What is the target? It is an ECF-subfamily RNA polymerase sigma-70 factor from Parapedobacter, possibly shown here as a single domain. Sigma factors guide RNA polymerase to the promoters where transcription begins.

Target sequence: MSQYDLHSDFELADLLNQSDEHAFRHLYDKYWEKLYIIASNRLNDTVEGEEVVQDVFLNLWKKRQSFRLTRGFKNYFAVALKYEVINRRAKRVKNHEFQQLLDDSYDDHIATEDFHRFDLELLETQLEYRINQLPTKCRTVFTMSRQSALTNKQISETLQISEKAVEKHITHAIKFLKHHLSHYFTIIFTLVFG

Where is the site? It is a broad surface built mostly from helices. Greasy side chains such as Leu127, Phe142, Ile174, Phe185, Ile188 and Val192 lie among charged ones such as Arg42, Arg146 and Lys178. The binder is a small protein of 81 residues with three helices. In the starting model, helix 1 lies near target Arg42, helix 2 runs past Leu127, Arg146 and Ile174, and helix 3 meets Phe185 and the target's C-terminal end.

Starting binder: MDEDDVEDKLDIFFLFGDDGDDDEDSEFLFFLNALEELIRLLKRVKKNNPDYESSIKSLKSMFRSRFGHLFFRFYFEIFND

Backbone model:
Amino acid sequence: MSQYDLHSDFELADLLNQSDEHAFRHLYDKYWEKLYIIASNRLNDTVEGEEVVQDVFLNLWKKRQSFRLTRGFKNYFAVALKYEVINRRAKRVKNHEFQQLLDDSYDDHIATEDFHRFDLELLETQLEYRINQLPTKCRTVFTMSRQSALTNKQISETLQISEKAVEKHITHAIKFLKHHLSHYFTIIFTLVFG
Amino acid sequence: MDEDDVEDKLDIFFLFGDDGDDDEDSEFLFFLNALEELIRLLKRVKKNNPDYESSIKSLKSMFRSRFGHLFFRFYFEIFND
Repeated sequence: MSQYDLHSDFELADLLNQSDEHAFRHLYDKYWEKLYIIASNRLNDTVEGEEVVQDVFLNLWKKRQSFRLTRGFKNYFAVALKYEVINRRAKRVKNHEFQQLLDDSYDDHIATEDFHRFDLELLETQLEYRINQLPTKCRTVFTMSRQSALTNKQISETLQISEKAVEKHITHAIKFLKHHLSHYFTIIFTLVFG
Repeated sequence: MDEDDVEDKLDIFFLFGDDGDDDEDSEFLFFLNALEELIRLLKRVKKNNPDYESSIKSLKSMFRSRFGHLFFRFYFEIFND
């Protein structure tokens, strides 16, 4: 057992802020293989999976002095990996678009483009509208869970309510949204699968 | 459960598993974030790009490949309930 196994995540973060290479090495050894398996499976590509994990750790080292840990390293790496996988998929599509722009030249018809633009604006407006219809506490908990990636325990501590109350708010928000987003899902179905 | 279902559950469990956030509610929140990202990417494709249609098709295809199962599960849940 390395001495770093006895440190809390926040103590490891403090050591990392001080450029402690041994704390960084400990985090790498602890998380690399699990992150690699997940990234490789999500990208269906072991080479890109390895590159994603390397980027996650490289970015952590680069920002180590300004880095602030909020929920622990398990959560940090989960969020960082999720972001890098999404970014890689978007980069694949963006590179394809860029290459097509260099190779092809054409305009789309107004009817097709106007339909897509209208639907995209409607989708943004519809989701925001329904979220804003949530009761204030319910909306706050939902936003903290979705956008800030806070655990129910962290939300519970921040808002000074029980974890069960947090779960209830999230479940109510999701139930409300599922009940009121049928039009939203219909538009997405037509847009993505139509 | 097909391969895409297993992969999605593993990712969601890993990403949200610290405090037991690996239930259906956590999957729905993750899915909403993926939808919003798709919408942002679709809006960034400029109308005057000669690649407009192919870019839109590529983004749709990527979303179908990675999130199609989650979409249909929640879609049918919404319309069957």

Everything said here about structure and binding is computed, not measured. Each step alters the running best, the most favored design so far.

## Step 1: Asp81Ser

Asp81 is the binder's last residue, in a loop, and has no steady contact with the target. The mutation swaps its negative charge for a small polar side chain. How would one categorise Asp81Ser: affinity-enhancing, affinity-reducing or affinity-neutral?

Prediction: Affinity-enhancing, by a plain margin, so Asp81Ser is carried forward. Ser81 touches nothing steadily either. The pose shifts, and binder Lys47 now sits near target Arg117, a pairing of like charges that should not help. The contacts do not explain the predicted gain.

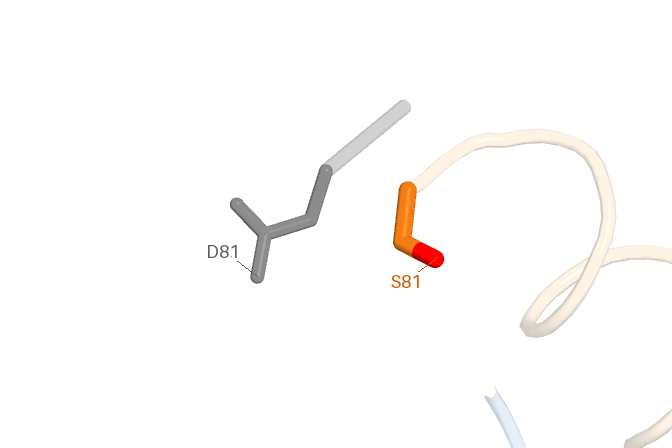
Close-up of Asp81Ser, with the old side chain gray and the new one orange; target residues would be blue, but none is close enough to be drawn. Here and below, any dashes link polar atoms that lie close in one sampled model; the discussion ignores those that don't recur across predictions.

## Step 2: Ile78Val

Ile78, on helix 3, lies against target Lys178, Ser182 and Phe185. Valine is also greasy but slightly smaller. Is binding to the target preserved in the Ile78Val variant?

Prediction: No, it is expected to be reduced, and the running best stays as it was. Val78 keeps only Ser182. Elsewhere, binder Phe31 loses Phe185, while Phe28 gains Leu177. A likely reason is that the shorter side chain fills less of the space beside Lys178 and Phe185.

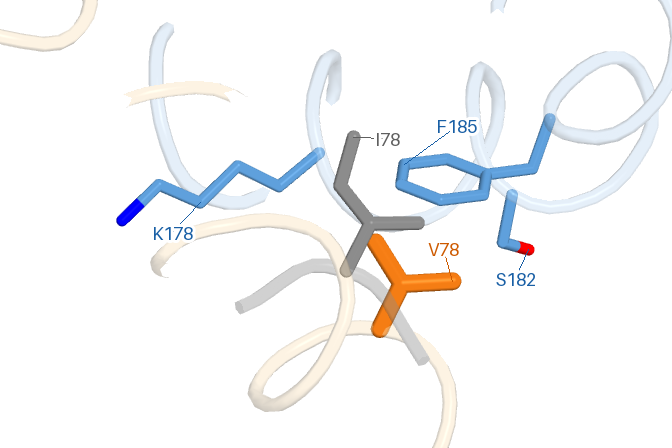
Close-up of Ile78Val, the old binder laid onto the new pose, with target Lys178, Ser182 and Phe185.

## Step 3: Phe30Ser

Phe30, on helix 2, makes only light contact with target Tyr83. Serine replaces its large aromatic ring with a small polar group. Should the Phe30Ser variant be considered a downgrade from the running best?

Prediction: Yes, a modelled downgrade, and it is not carried forward. Ser30 has no steady contact. The pose moves too: binder Phe16 leaves Ala78, Phe31 leaves Phe185 and Glu36 leaves Leu127, though Phe28, Leu42 and Phe63 each find a new partner. Losing greasy bulk at position 30 probably contributes.

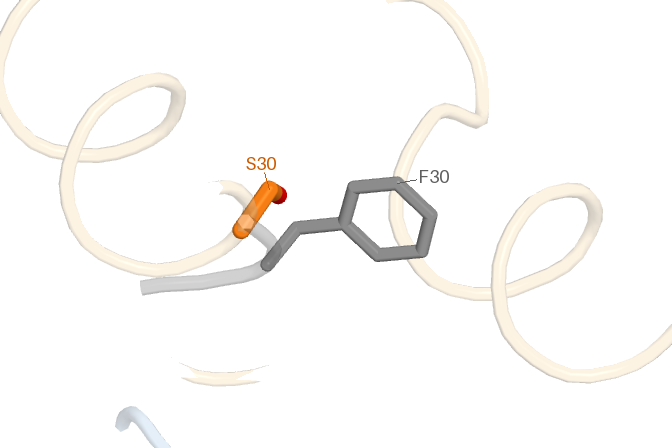
Close-up of Phe30Ser, the old binder laid onto the new pose; no target residue is close enough to be drawn.

## Step 4: Leu32Ile

Leu32, in the middle of helix 2, rests on target Leu127 and Arg146. Isoleucine has the same size and greasiness but branches differently. Would the Leu32Ile variant be preferred over the running best for engaging the target?

Prediction: No; neither is expected to bind better, and the running best stays. Ile32 meets the same two residues despite a shift in the pose. Equal bulk and equal greasiness plausibly account for the tie.

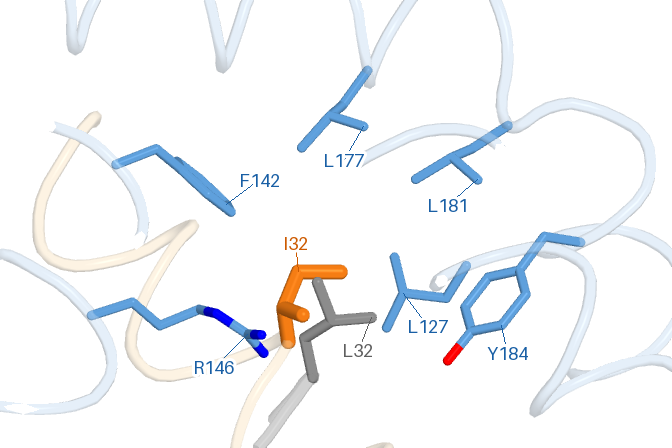
Close-up of Leu32Ile, with target Leu127, Phe142, Arg146, Leu177, Leu181 and Tyr184.

## Step 5: Leu29Glu/Glu36Asp/Lys47Ser/Phe74Trp

Leu29 touches target Phe142, Arg146 and Ile174. Glu36 lies along Leu127 and forms a salt bridge with Arg146. Lys47 sits near Arg117, like charge facing like, and Phe74 covers Lys178 and Phe185. How does binding shift, if at all, when all four change?

Prediction: It shifts sharply downward in the model, and the running best stays. No reliable placement of the variant emerges, so its new contacts cannot be read. Glu29 would put a charge beside greasy Phe142 and Ile174, a plausible source of harm, but the four mutations are not separated.

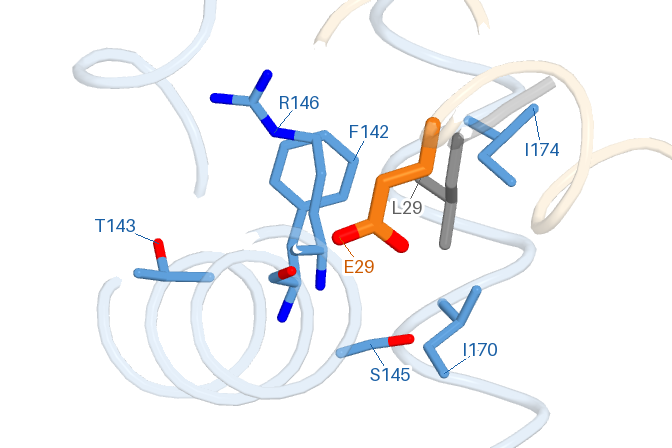
Close-up of Leu29Glu, the variant laid onto the earlier design's pose, with target Phe142, Thr143, Ser145, Arg146, Ile170 and Ile174.

## Step 6: Tyr75Asn

Tyr75, on helix 3, lies against target Phe185. Asparagine is smaller, polar and not aromatic. Does the Tyr75Asn variant represent an improvement in binding to the target?

Prediction: No, a large predicted regression, and the mutation is dropped. Asn75 only grazes Phe185, and binder Phe16 also loses Ala78. With a single residue changed, the effect belongs to position 75, where the lost aromatic ring is the likely cause.

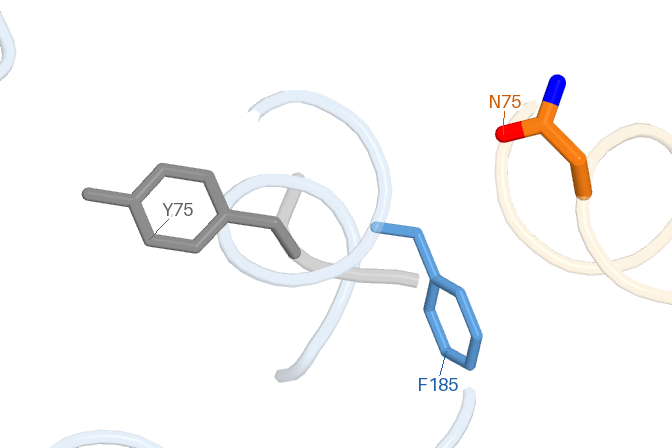
Close-up of Tyr75Asn, the old binder laid onto the new pose, with target Phe185.

## Step 7: Lys60Leu/Phe79Met

Lys60, on helix 3, lies along target Leu191 and Val192, and its side chain hydrogen-bonds to the backbone of Leu191. Phe79, near the end of the same helix, touches Ser182. How would one categorise the pair: affinity-enhancing, affinity-reducing or affinity-neutral?

Prediction: Affinity-enhancing, plainly so, and both mutations are carried forward. Leu60 gives up the hydrogen bond but still covers Leu191 and Val192, while Met79 stays on Ser182. Elsewhere, binder Leu32 gains Phe185 and Leu42 gains Phe115, while Phe71 loses Phe185. A greasy side chain suits Leu191 and Val192, though the pair's gain cannot be assigned to either mutation.

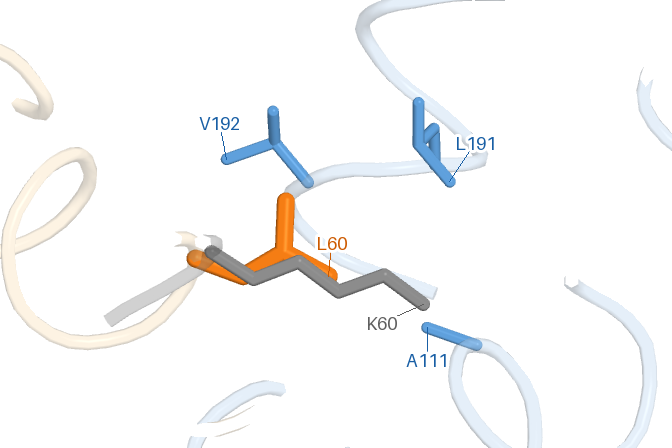
Close-up of Lys60Leu, the old binder laid onto the new pose, with target Ala111, Leu191 and Val192.

## Step 8: Asp4Arg/Phe16Leu/Leu32Ala/Phe67Leu

Asp4 has no steady contact. Phe16, at the end of helix 1, sits among target Ile38, Arg42, Ala78 and Leu81. Leu32 meets Leu127, Arg146 and Phe185, and Phe67 lies against Tyr83. Is binding preserved when all four change?

Prediction: No, it is expected to be greatly reduced, and the running best stays. The model finds no dependable pose. Three of the mutations trim greasy bulk from contact positions, which may be the cause, but no single one can be blamed.

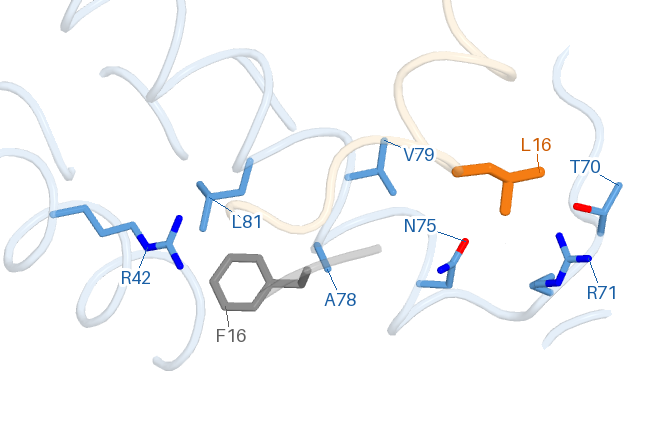
Close-up of Phe16Leu, the variant laid onto the earlier design's pose, with target Arg42, Thr70, Arg71, Asn75, Ala78, Val79 and Leu81.

## Step 9: Leu42Met

Leu42, on helix 2, touches target Phe115. Methionine is similarly greasy, but longer and more flexible. Should the Leu42Met variant be considered a downgrade from the running best?

Prediction: No, essentially a lateral move by the model's reckoning, so the running best keeps Leu42. Met42 reaches Phe115, Leu120 and Leu191, and binder Ile39 gains Tyr184. Against that, the backbone of binder Asp18 loses its hydrogen bond to Arg42. These changes may offset one another.

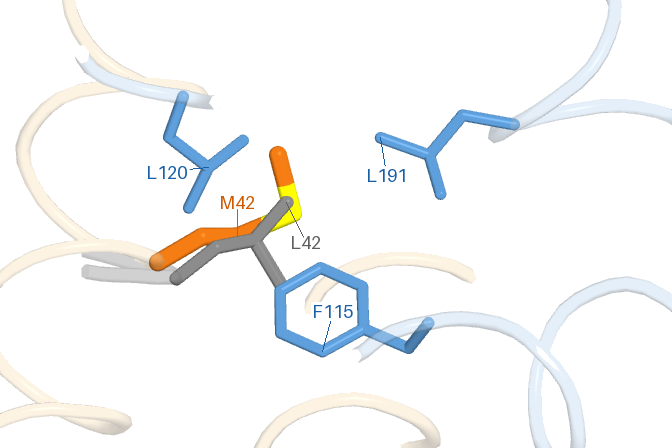
Close-up of Leu42Met, with target Phe115, Leu120 and Leu191.

## Step 10: Leu60Phe

Leu60, introduced in step 7, covers target Leu191 and Val192. Phenylalanine is greasy too, but bulkier and aromatic. Would the Leu60Phe variant be preferred over the running best for engaging the target?

Prediction: No, the running best is expected to bind better, and it stays. Phe60 holds both residues and adds Ala111, yet the pose shifts: binder Phe16 loses Ala78, Phe30 loses Tyr83, and the Asp18 backbone loses its hydrogen bond to Arg42. The extra bulk may cost more elsewhere than it gains locally.

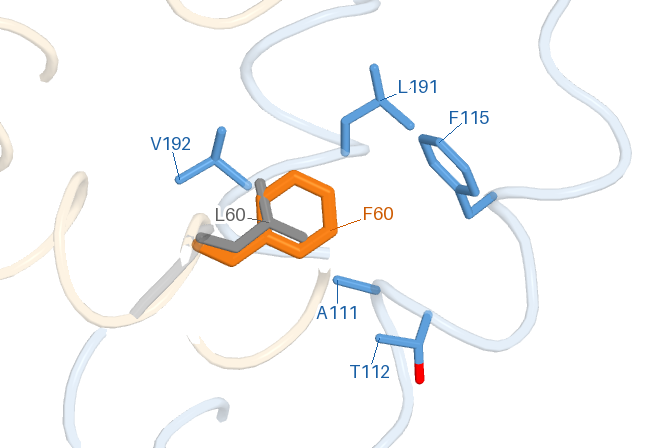
Close-up of Leu60Phe, with target Ala111, Thr112, Phe115, Leu191 and Val192.

## Step 11: Glu27Gln/Lys46Ile/Ser54Glu/Phe72Met

On helix 2, Glu27 lies against target Ile86 and Lys46 against Phe115. On helix 3, Ser54 has no steady contact, while Phe72 meets Leu101, Phe189 and Phe193. How does binding shift, if at all, with this variant?

Prediction: It shifts downward in the model, and the running best stays. Gln27 loses Ile86, Ile46 trades Phe115 for Arg117, Glu54 still touches nothing, and Met72 loses Leu101. Binder Phe16 also leaves Ile38 and Ala78. Weaker greasy contact at several places fits the result, but the mutations' shares are unknown.

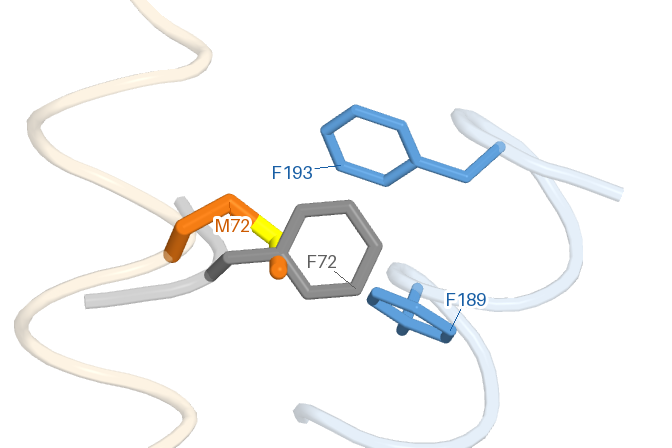
Close-up of Phe72Met, the old binder laid onto the new pose, with target Phe189 and Phe193.

## Step 12: Glu24Asp/Phe31Ile/Leu42Met/His69Lys

On helix 2, Glu24 forms a salt bridge with target Lys178, Phe31 touches Phe185 and Leu42 touches Phe115. On helix 3, His69 rests on Ala90 and Lys91. Does the fourfold variant represent an improvement in binding to the target?

Prediction: Yes, a plain predicted improvement, and all four mutations are carried forward. Asp24 keeps the salt bridge, Ile31 loses its contact, and Met42 adds Leu120. Lys69 adds Val93 and Phe98, and its side chain hydrogen-bonds to the backbone of Lys91 and Val93. Those new polar contacts are a plausible source of the gain, though the variant does not isolate them. Leu42Met alone is level in step 9.

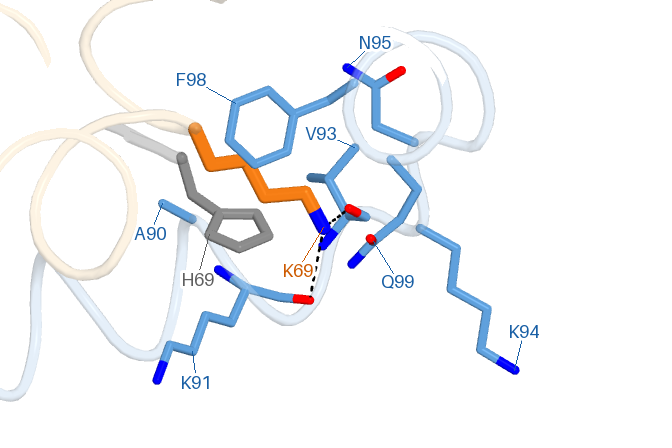
Close-up of His69Lys, with target Ala90, Lys91, Val93, Lys94, Asn95, Phe98 and Gln99.

## Step 13: Asp19Asn/Asp23Pro/Leu29Glu/Phe71Asn

Asp19, in a loop, has no steady contact. Asp23 forms a salt bridge with target Arg89, Leu29 touches Phe142 and Ile174, and Phe71 meets Phe185, Ile188, Phe189, Val192 and Phe193. How would one categorise this variant: affinity-enhancing, affinity-reducing or affinity-neutral?

Prediction: Affinity-reducing, by a large margin, so the running best stays. No trustworthy pose is found. Glu29 and Asn71 both put polar groups where greasy ones sat, which probably hurts, but the blame cannot be divided among the four.

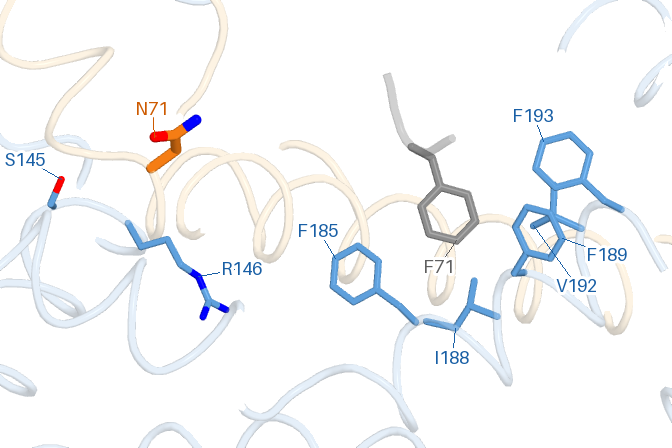
Close-up of Phe71Asn, the variant laid onto the earlier design's pose, with target Ser145, Arg146, Phe185, Ile188, Phe189, Val192 and Phe193.

## Step 14: Lys9His/Glu27Lys/Leu32Arg/Lys57Arg

Lys9 has no steady contact. Glu27 lies against target Ile86, Leu32 against Leu127, and Lys57 forms a salt bridge with Asp108. Is binding to the target preserved when these four change?

Prediction: No, it is expected to be greatly reduced, and the running best stays. The variant's position cannot be modelled with confidence. Arg32 would bring a positive charge to a greasy contact, a likely problem, though the step does not test it alone.

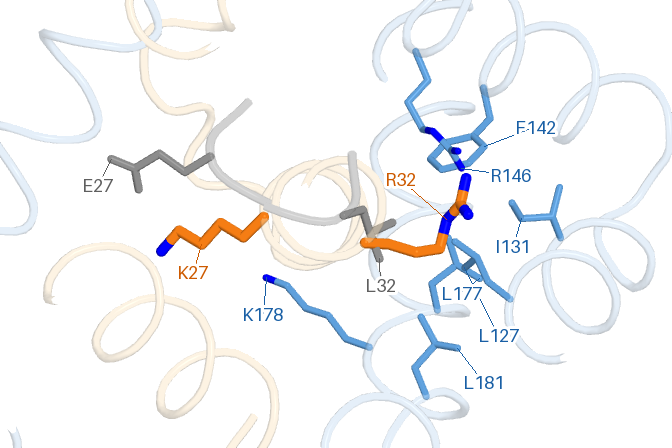
Close-up of Leu32Arg and Glu27Lys, the variant laid onto the earlier design's pose, with target Leu127, Ile131, Phe142, Arg146, Leu177, Lys178 and Leu181.

## Step 15: Phe16Tyr

Phe16 now sits among target Ile38, Arg42, Leu81 and Lys82. Tyrosine keeps the aromatic ring and adds a hydroxyl. Should the Phe16Tyr variant be considered a downgrade from the running best?

Prediction: No, essentially a lateral move in the model, and the running best keeps Phe16. Tyr16 holds only Ile38, while binder Phe14 loses Thr151 and Arg66 loses Tyr83. So many losses would suggest a decline, and the contacts do not explain why none is predicted.

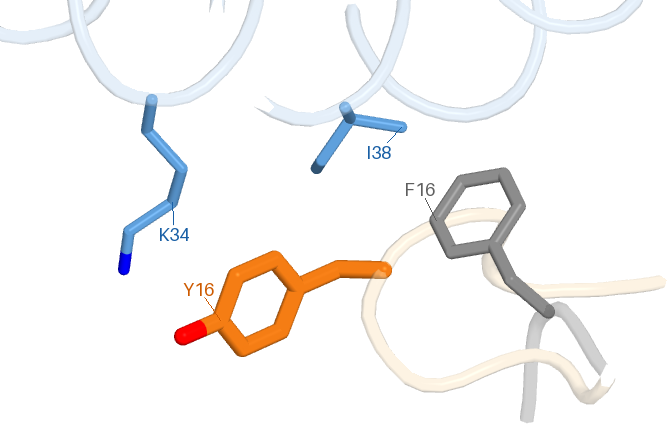
Close-up of Phe16Tyr, the old binder laid onto the new pose, with target Lys34 and Ile38.

## Step 16: Phe16Glu/Phe63Met/Lys69Ile/Phe74Tyr

Phe16 has the neighbors described in step 15. Phe63 touches target Val192, and Phe74 touches Lys178. Lys69 lies along Ala90, Lys91, Val93 and Phe98, with side-chain hydrogen bonds to the backbone of Lys91 and Val93. Would this variant be preferred over the running best for engaging the target?

Prediction: No, the running best is expected to bind far better, and it stays. No dependable pose appears. Ile69 cannot form the hydrogen bonds that Lys69 makes, which may matter, but the other three mutations could contribute as well.

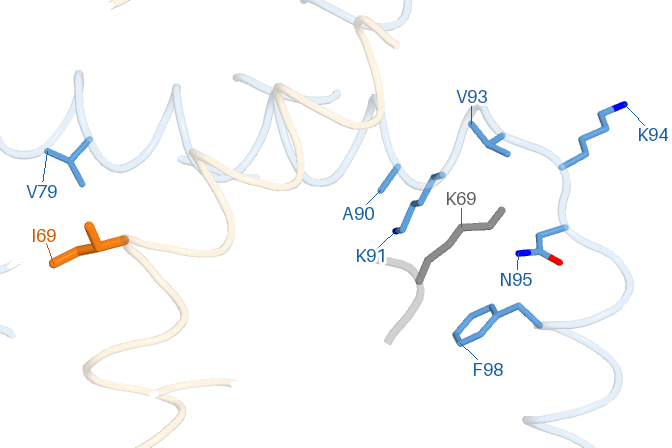
Close-up of Lys69Ile, the variant laid onto the earlier design's pose, with target Val79, Ala90, Lys91, Val93, Lys94, Asn95 and Phe98.

## Which design ends as the overall best?

The variant from step 12 does. It is predicted to bind far better than the starting design, and it carries Asp81Ser, Lys60Leu/Phe79Met and Glu24Asp/Phe31Ile/Leu42Met/His69Lys.

Final binder: MDEDDVEDKLDIFFLFGDDGDDDDDSEFLFILNALEELIRLMKRVKKNNPDYESSIKSLLSMFRSRFGKLFFRFYFEIMNS

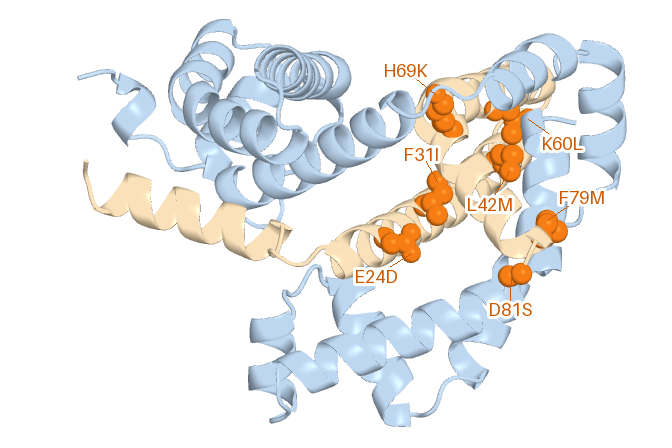
The whole final complex, target pale blue and binder pale orange, with the side chains that differ from the start as orange spheres.

## What does this target want from a binder?

The predictions favor a greasy, well-filled face on helices 2 and 3. Position 75 wants an aromatic ring against Phe185: Tyr75Asn alone is costly. Position 78 favors isoleucine over the smaller valine, and position 30 favors phenylalanine over serine. At position 32, leucine and isoleucine are level, while alanine and arginine appear only in combinations that fail. Position 42 accepts leucine or methionine.

Position 60, beside Leu191 and Val192, favors leucine over phenylalanine; leucine's advantage over lysine is less certain, because it arrives with Phe79Met. Position 16 accepts phenylalanine or tyrosine, while leucine and glutamate there occur only in failed combinations.

Charge belongs where it has a partner. In the final model, binder Asp8 pairs with Lys34 and Lys74, Glu36 with Arg146, Asp24 and Glu77 with Lys178, and Lys57 with Asp108. Lysine at position 69 looks useful for reaching the backbone of Lys91 and Val93, though no step tests it alone.

The predictions advise against polar or charged side chains at greasy contacts. Glutamate at position 29 and asparagine at position 71 appear only in combinations that fail badly, so suspicion there is reasonable but not proven.